Biochemist: The target is a DUF1934 domain-containing protein from Ligilactobacillus, with this sequence: MTSQNEIPVKIHVETVHRQDGQKEEYAEDFDGRLIEIGETVYLRYEEELPENEHATVTFKIAGDEEVQLTRKLEHQKLHLTFKPGKRIPSRYQTPYGNIPVATFAGRMETVLEDDPRAGKLEIDYRLYNGDSLLGDYKIRLQFTA

The starting minibinder is: NRIDRAVAELKALAKKYLDKEQVEELGDITREILENQGDPKAKAAAEKRFAIALSWIIDDWTDENATKLTKEIIAFAKKNGGTPEFIAMLRALQ

Folding the sequences together gives this model.
């Protein structure tokens, strides 16, 4: 199957962040891109931030076994790896140095469909710095080609 | 044959950096490029697909690692008749 061509997709993302006793909810639609390599799906979209700053977000979805999230700004890069039910070391580079973080995805669900190409990703995870819980997060992503 | 050996060479250099699916994908595109040496449009289209796939693969890498892999790929492309446009696309990834 020839899946090497980059295709346009509509992406809807909802996130819930619970940290420091605060809950924040975000929902946004993006015009993104998709490429497939083997059985792995890569999604990429741009976030518009204040002061004309942009973040490039990439999800790498390797079936239901592993998802990687990379969020890249000019001076920051967050690279989170999720494997269901496992604590996974991840990378967070900031202007102040590298912050050691780890994920624990208590729930992760992926659904992929053909004709038309579409899918759904749901991740409930915790983020840690050492033994310190930084927060609880939910990601709900949907895309359609 | 020559195409088989060239594809194996590309895969060997790629597996130093990439996982199995990524190596196979780039290998398949490489075969398409080499099989279309007599069809400039098909060759250029396959070269563009190679550069796009590589750009997605290395986007989250350090500049050092991305440069190491792309330098080896550029050398391979020059050895195997890659177009000037292909070489330029690969250099832009560094």
């Amino acid at each position: 199957m020839t899946s090497q061509n980059e295709i346009p997709v509509k992406i809807h993302v909802e996130t819930v962040h619970r940290q420091d006793g605060q809950k924040e909810e975000y929902a946004e639609d993006f015009d993104g891109r998709l490429i497939e390599i083997g059985e792995t799906v890569y999604l990429r979209y741009e976030e518009e931030l204040p002061e004309n700053e942009h973040a490039t977000v990439t999800f790498k979805i390797a079936g239901d076994e592993e998802v990687q999230l990379t969020r890249k700004l000019e001076h920051q890069k967050l690279h989170l790896t999720f494997k269901p039910g496992k604590r996974i070391p991840s990378r967070y580079q900031t202007p102040y140095g590298n912050i050691p973080v780890a994920t624990f995805a208590g729930r992760m669900e992926t659904v992929l469909e053909d004709d038309p190409r579409a899918g759904k990703l749901e991740i409930d995870y915790r983020l840690y710095n050492g033994d310190s819980l930084l927060g609880d997060y939910k990601i709900r992503l949907q895309f359609t080609a | 044959n020559r195409i088989d050996r060239a594809v194996a060479e590309l895969k060997a250099l790629a597996k130093k950096y990439l996982d199995k699916e990524q190596v196979e994908e780039l290998g398949d595109i490489t075969r398409e490029i080499l099989e279309n040496q007599g069809d400039p449009k098909a060759k250029a289209a396959a070269e563009k697909r190679f550069a796009i796939a590589l750009s997605w693969i290395i986007d989250d890498w350090t500049d050092e690692n991305a440069t190491k892999l792309t330098k080896e790929i550029i050398a391979f492309a020059k050895k195997n008749g890659g177009t000037p446009e292909f070489i330029a696309m690969l250099r832009a990834l560094q």

Structural biologist: Every structure and binding effect we discuss is predicted, and none is measured.

Biochemist: What does E21→K/D60→A do to the binder?

Structural biologist: Predicted affinity falls sharply. In the parent, E21 hydrogen-bonds to target T40 and the E39 backbone, while D60 makes a backbone hydrogen bond with target K77. Lysine cannot replace glutamate as an acceptor, which may matter, but this candidate has no reliable pose to inspect.

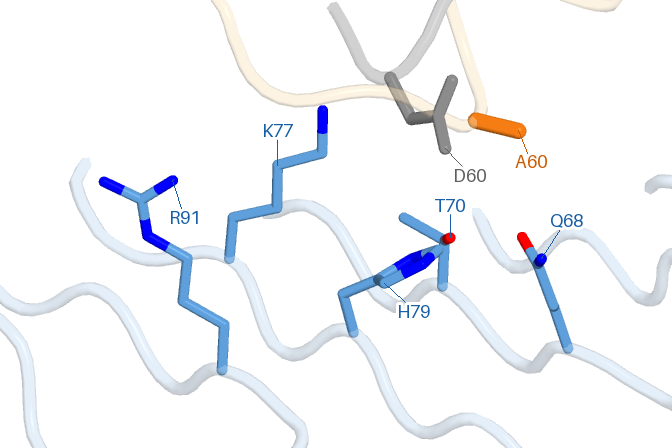
D60→A near target Q68, T70, K77 and H79, with the old side chain gray, the new one orange and target residues blue. Each close-up shows one of several predicted models, with close polar atoms joined by dashes; the text follows the consensus of the predictions, so the two can differ.

Biochemist: And E25→H/D60→F?

Structural biologist: It comes out far ahead in the prediction and becomes the parent. H25 keeps contact with target I37 but leaves Q4. F60, on binder helix 3, lies across target strand residues Y42, T58, K60, Q68, T70 and H79. A ring covering their nonpolar parts is the likely gain, though the edits arrive together.

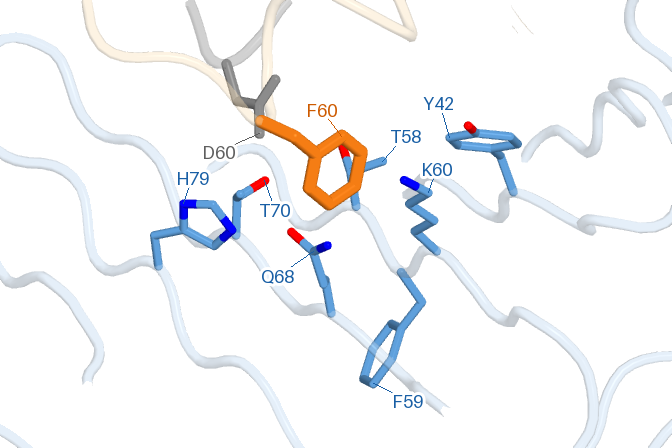
D60→F with target Y42, T58, K60, Q68, T70 and H79.

Biochemist: How does F60→H/W61→Y compare?

Structural biologist: It is predicted to be neutral, so the parent stays. H60 covers much of the same patch and hydrogen-bonds to target T70, suggesting that a polar ring also fits. Y61 retains the backbone hydrogen bond with target K77.

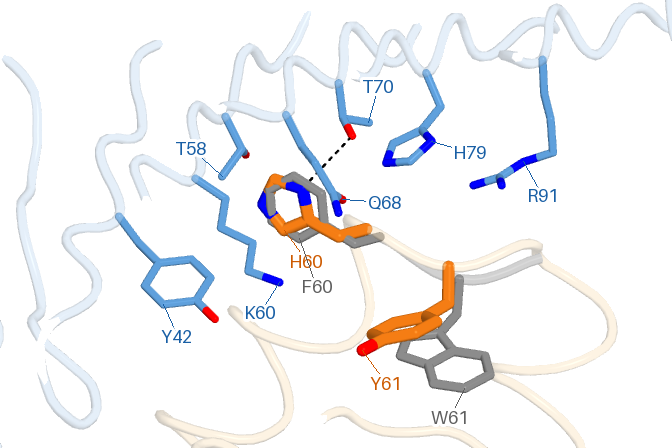
F60→H/W61→Y near target Y42, T70, H79 and R91.

Biochemist: What about E21→Y/F60→T?

Structural biologist: It underperforms badly in silico. Y21 rests against target G38 and E39 without glutamate's hydrogen bonds. The small T60 keeps only target T58 and a backbone hydrogen bond with H79. Either loss could be responsible.

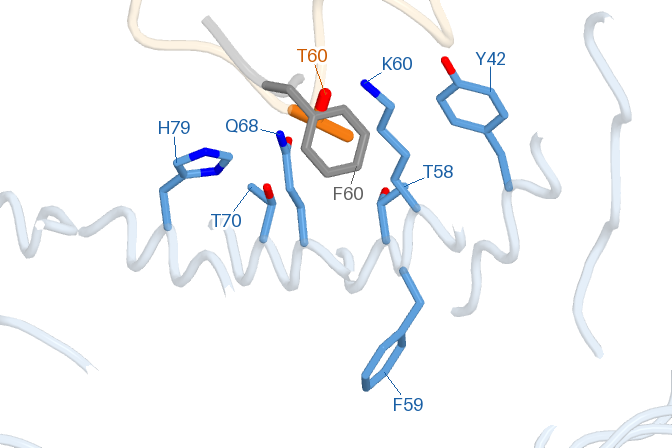
F60→T with target Y42, T58 and H79.

Biochemist: And D19→Q/W56→D?

Structural biologist: Predicted affinity falls steeply. The parent's D19 forms a salt bridge with target K60, and W56 spreads over a surface including target E6, I35, Y42 and R44. Aspartate would remove that cover and put negative charge near E6, but the candidate's placement is too uncertain to confirm this.

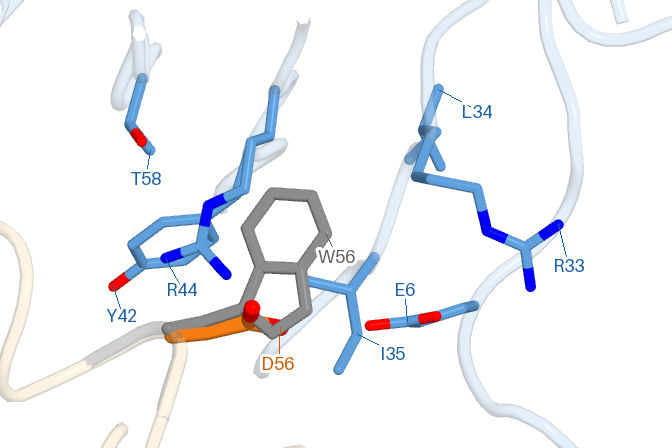
W56→D, laid onto the parent's pose, with target E6, I35, Y42 and R44.

Biochemist: What happens with D59→E/F60→S?

Structural biologist: The pair is predicted to be strongly deleterious. E59 keeps the charge yet loses the salt bridges to target R44 and K72 and the hydrogen bond to T58, so side-chain length may matter. Meanwhile, S60 gives up most of the ring's packing, retaining target H79.

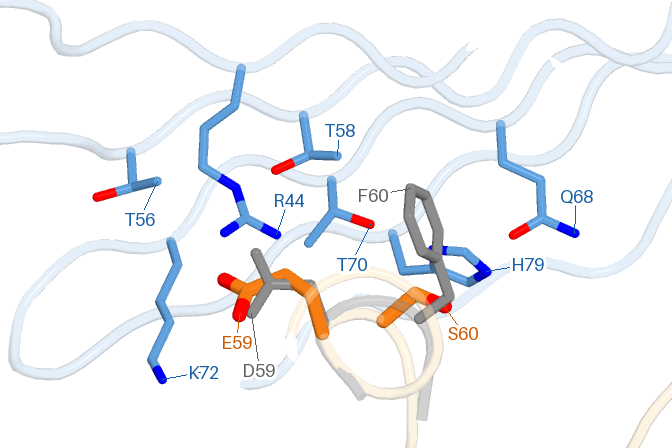
D59→E/F60→S with target R44, T58, K72 and H79.

Biochemist: How does E21→S/F60→L fare?

Structural biologist: It lands far behind in the prediction. S21 seems too short to hydrogen-bond with target E39 and T40. L60 still meets target Y42, T58 and K60, but no longer Q68, T70 or H79.

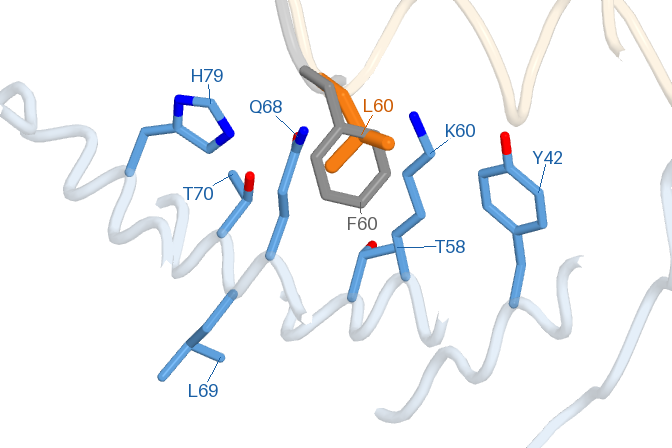
F60→L with target Y42, T58, K60 and H79.

Biochemist: And F60→M alone?

Structural biologist: Predicted affinity falls. Methionine keeps target T58, K60, Q68 and T70 but loses Y42 and H79. Both are aromatic, which suggests that a flexible hydrophobic chain engages them less well than a flat ring.

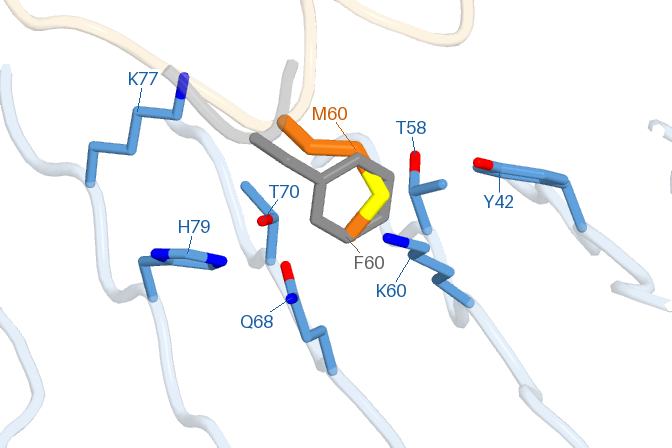
F60→M with target Y42, T58, T70 and H79.

Biochemist: What does E21→H/R49→H do?

Structural biologist: It underperforms by a wide margin in silico. H21 leans on target I37 and G38 but lacks glutamate's hydrogen bonds, and binder D19 loses its salt bridge. Position 49 only grazes the target's N-terminal stretch either way, making position 21 the likelier cause.

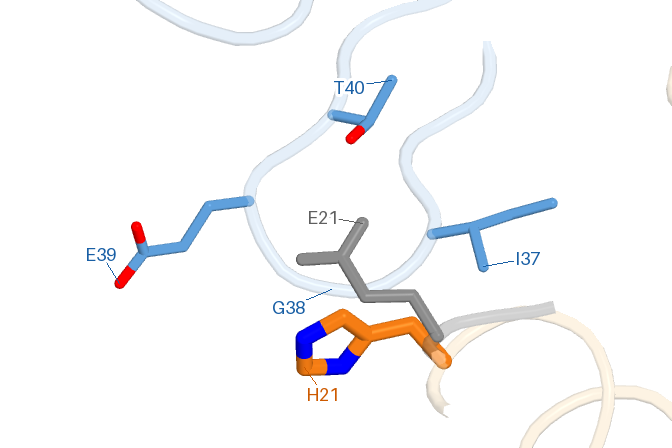
E21→H with target I37, G38, E39 and T40.

Biochemist: And D19→T/H25→S?

Structural biologist: Predicted affinity drops heavily. T19 cannot form the salt bridge with target K60, and S25 trades packing against target I37 for a hydrogen bond to Q4. Their shares of the loss cannot be separated.

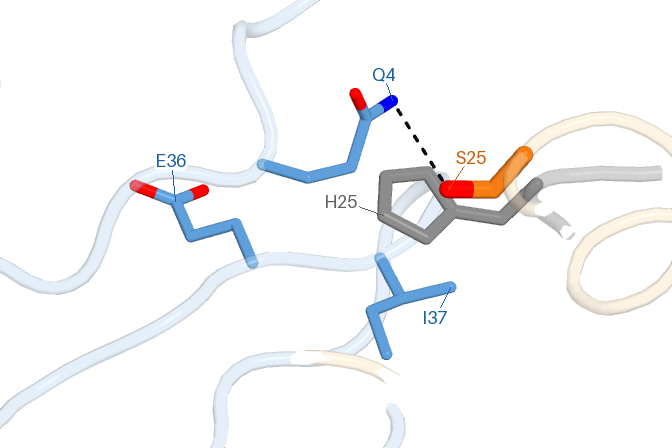
H25→S with target Q4, E36 and I37.

Biochemist: What about S55→W?

Structural biologist: It comes out level in the prediction and is not kept. W55 preserves the backbone hydrogen bond with target R44 and adds packing there. Lost contacts, binder I52 with target E6 and binder D59 with target T58, may offset that.

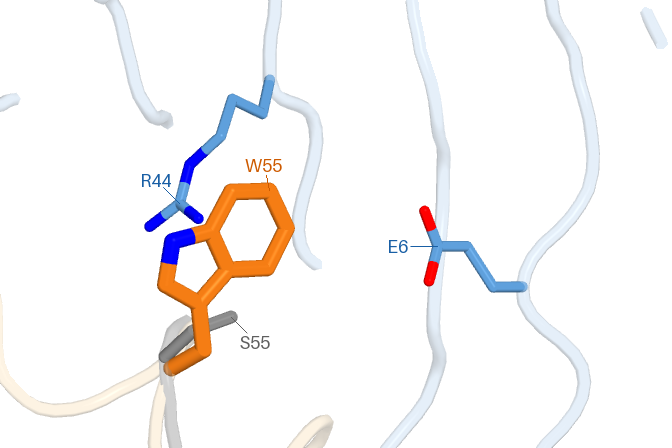
S55→W with target E6 and R44.

Biochemist: How does E21→A/F60→Y do?

Structural biologist: It is predicted to be highly deleterious. Alanine removes E21's hydrogen bonds, and Y60 keeps only target H79 from the old patch. The added hydroxyl may fit poorly, or losing E21 may shift the binder.

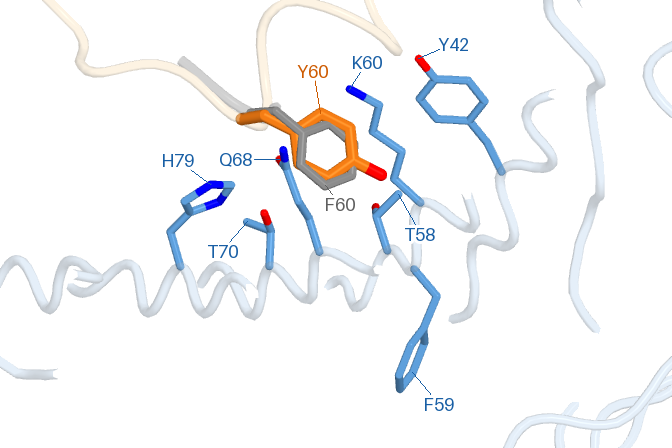
F60→Y with target Y42, T58, T70 and H79.

Biochemist: And Q22→V/R49→S?

Structural biologist: Predicted affinity is about unchanged, and the parent stays. V22 loses the hydrogen bond to target Y42, though binder I57 now packs there instead of against target I37. Position 49 remains peripheral. Neither original side chain appears essential.

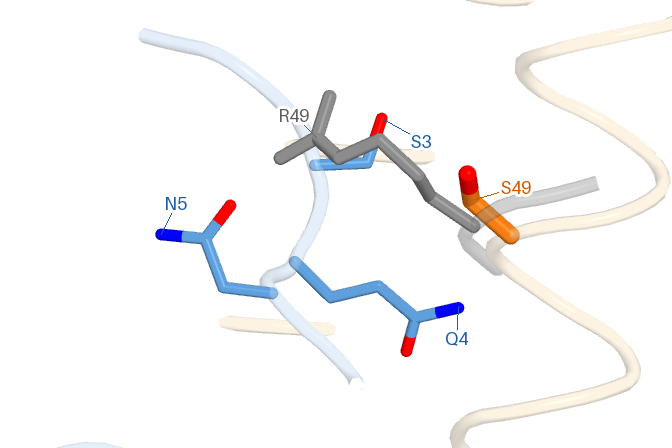
R49→S with target S3, Q4 and N5.

Biochemist: What does E21→L do alone?

Structural biologist: It comes out behind in the prediction. Leucine only brushes target I37 through T40, and its side chain cannot hydrogen-bond. This single edit supports the idea that the target's turn here favors a well-placed acceptor.

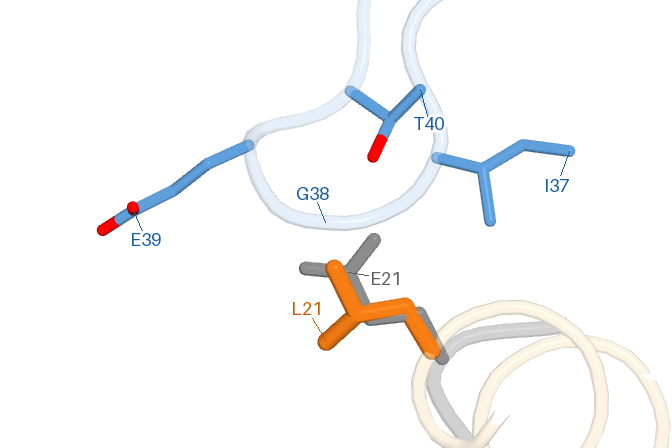
E21→L with target I37, G38, E39 and T40.

Biochemist: And Q22→I/W56→I?

Structural biologist: This candidate underperforms in silico. I56 retains target I35, Y42 and R44 but loses tryptophan's wider reach and its hydrogen bond to E6. Binder positions 21 and 22 also lose their hydrogen bonds. Since valine is tolerated at 22, I suspect the missing ring at 56.

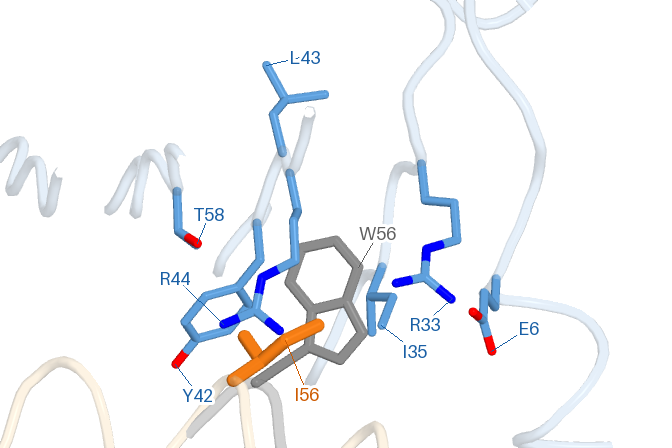
W56→I with target E6, I35, Y42 and R44.

Biochemist: What about W61→L?

Structural biologist: Predicted affinity rises, and this becomes the parent. Both versions of this loop residue make the same backbone hydrogen bond with target K77, so the contacts do not explain the gain.

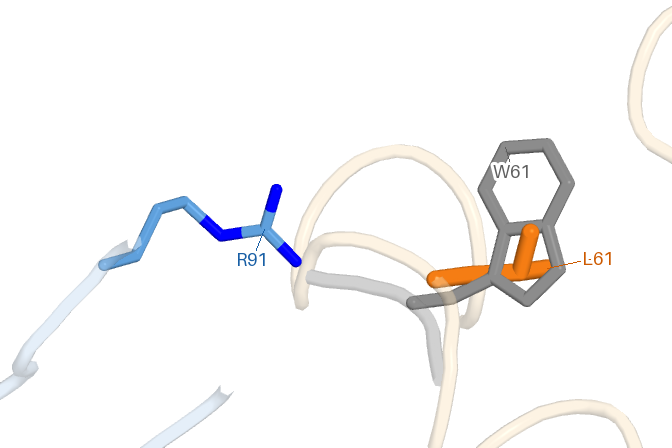
W61→L near target R91.

Biochemist: And T62→D?

Structural biologist: It is predicted to be neutral and is not carried forward. Either residue only skims target R91, and the added charge forms no salt bridge.

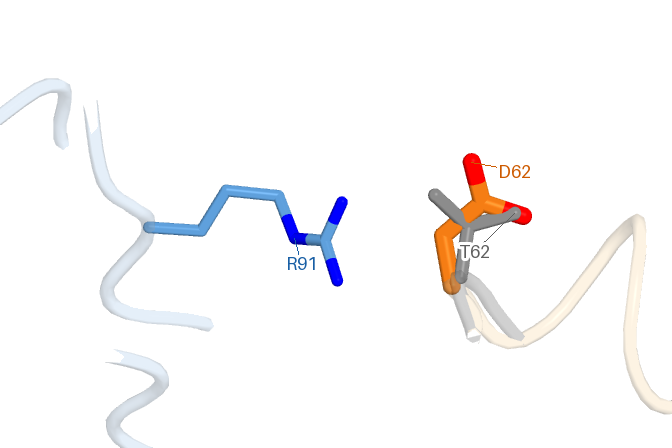
T62→D near target R91.

Biochemist: How does W56→Y/I58→Y compare?

Structural biologist: It outperforms the parent in silico, and both edits are kept. Y56 covers less surface than tryptophan but preserves the hydrogen bond to target E6 and packing against I35, Y42, R44 and T58. Position 58 hardly reaches target K77 either way. Binder S55 gains a hydrogen bond to target R44 and binder F60 adds target L69, while D19's salt bridge and L61's backbone bond disappear. Neither edit can be credited alone.

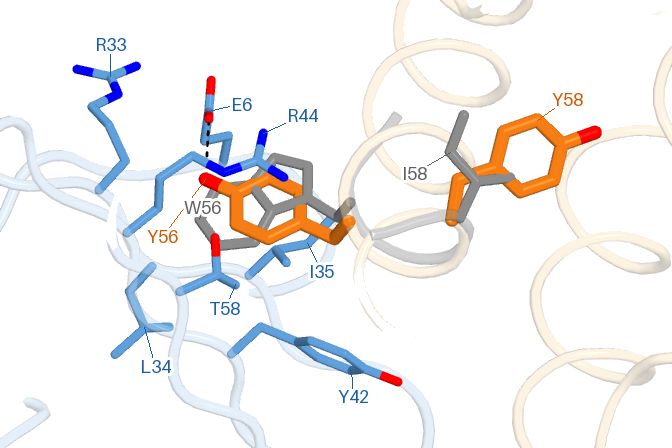
W56→Y/I58→Y with target E6, I35, Y42, R44 and T58.

Biochemist: Which candidate ranks highest overall?

Structural biologist: That one, far ahead of the start in the prediction and with a confidently modelled interface. It carries E25→H/W56→Y/I58→Y/D60→F/W61→L: NRIDRAVAELKALAKKYLDKEQVEHLGDITREILENQGDPKAKAAAEKRFAIALSYIYDFLTDENATKLTKEIIAFAKKNGGTPEFIAMLRALQ

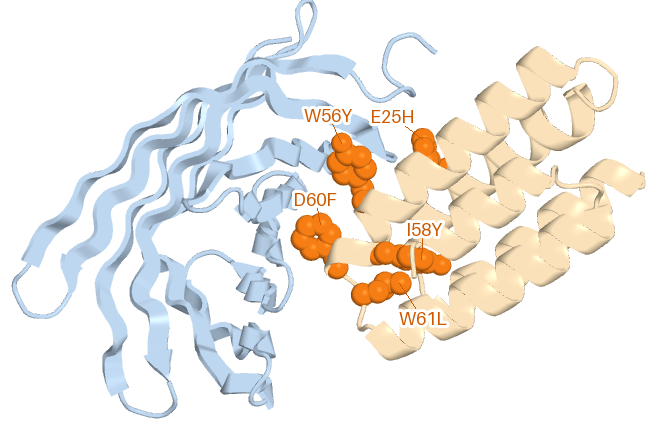
The whole final complex, with the target pale blue, the binder pale orange and side chains that differ from the start as orange spheres.

Biochemist: So what does this target want from a binder?

Structural biologist: The predictions favor rings at binder positions 56 and 60, laid against the target's strands. At 56, tyrosine or tryptophan can cover target I35, Y42 and R44 while donating a hydrogen bond to E6. At 60, phenylalanine spans the patch between target Y42 and H79, and histidine appears tolerated.

Around those rings they favor acidic side chains: binder E21 for the target's E39 backbone and T40, and binder D59 for target R44 and K72. Leucine is preferred to tryptophan at 61, and histidine at 25 supplies packing against target I37. Binder positions 22, 49, 55 and 62 look more permissive.

The predictions argue against replacing E21 or putting non-aromatic side chains at 56 or 60. Even glutamate at 59 and tyrosine at 60 deserve caution, although each appears only alongside another edit.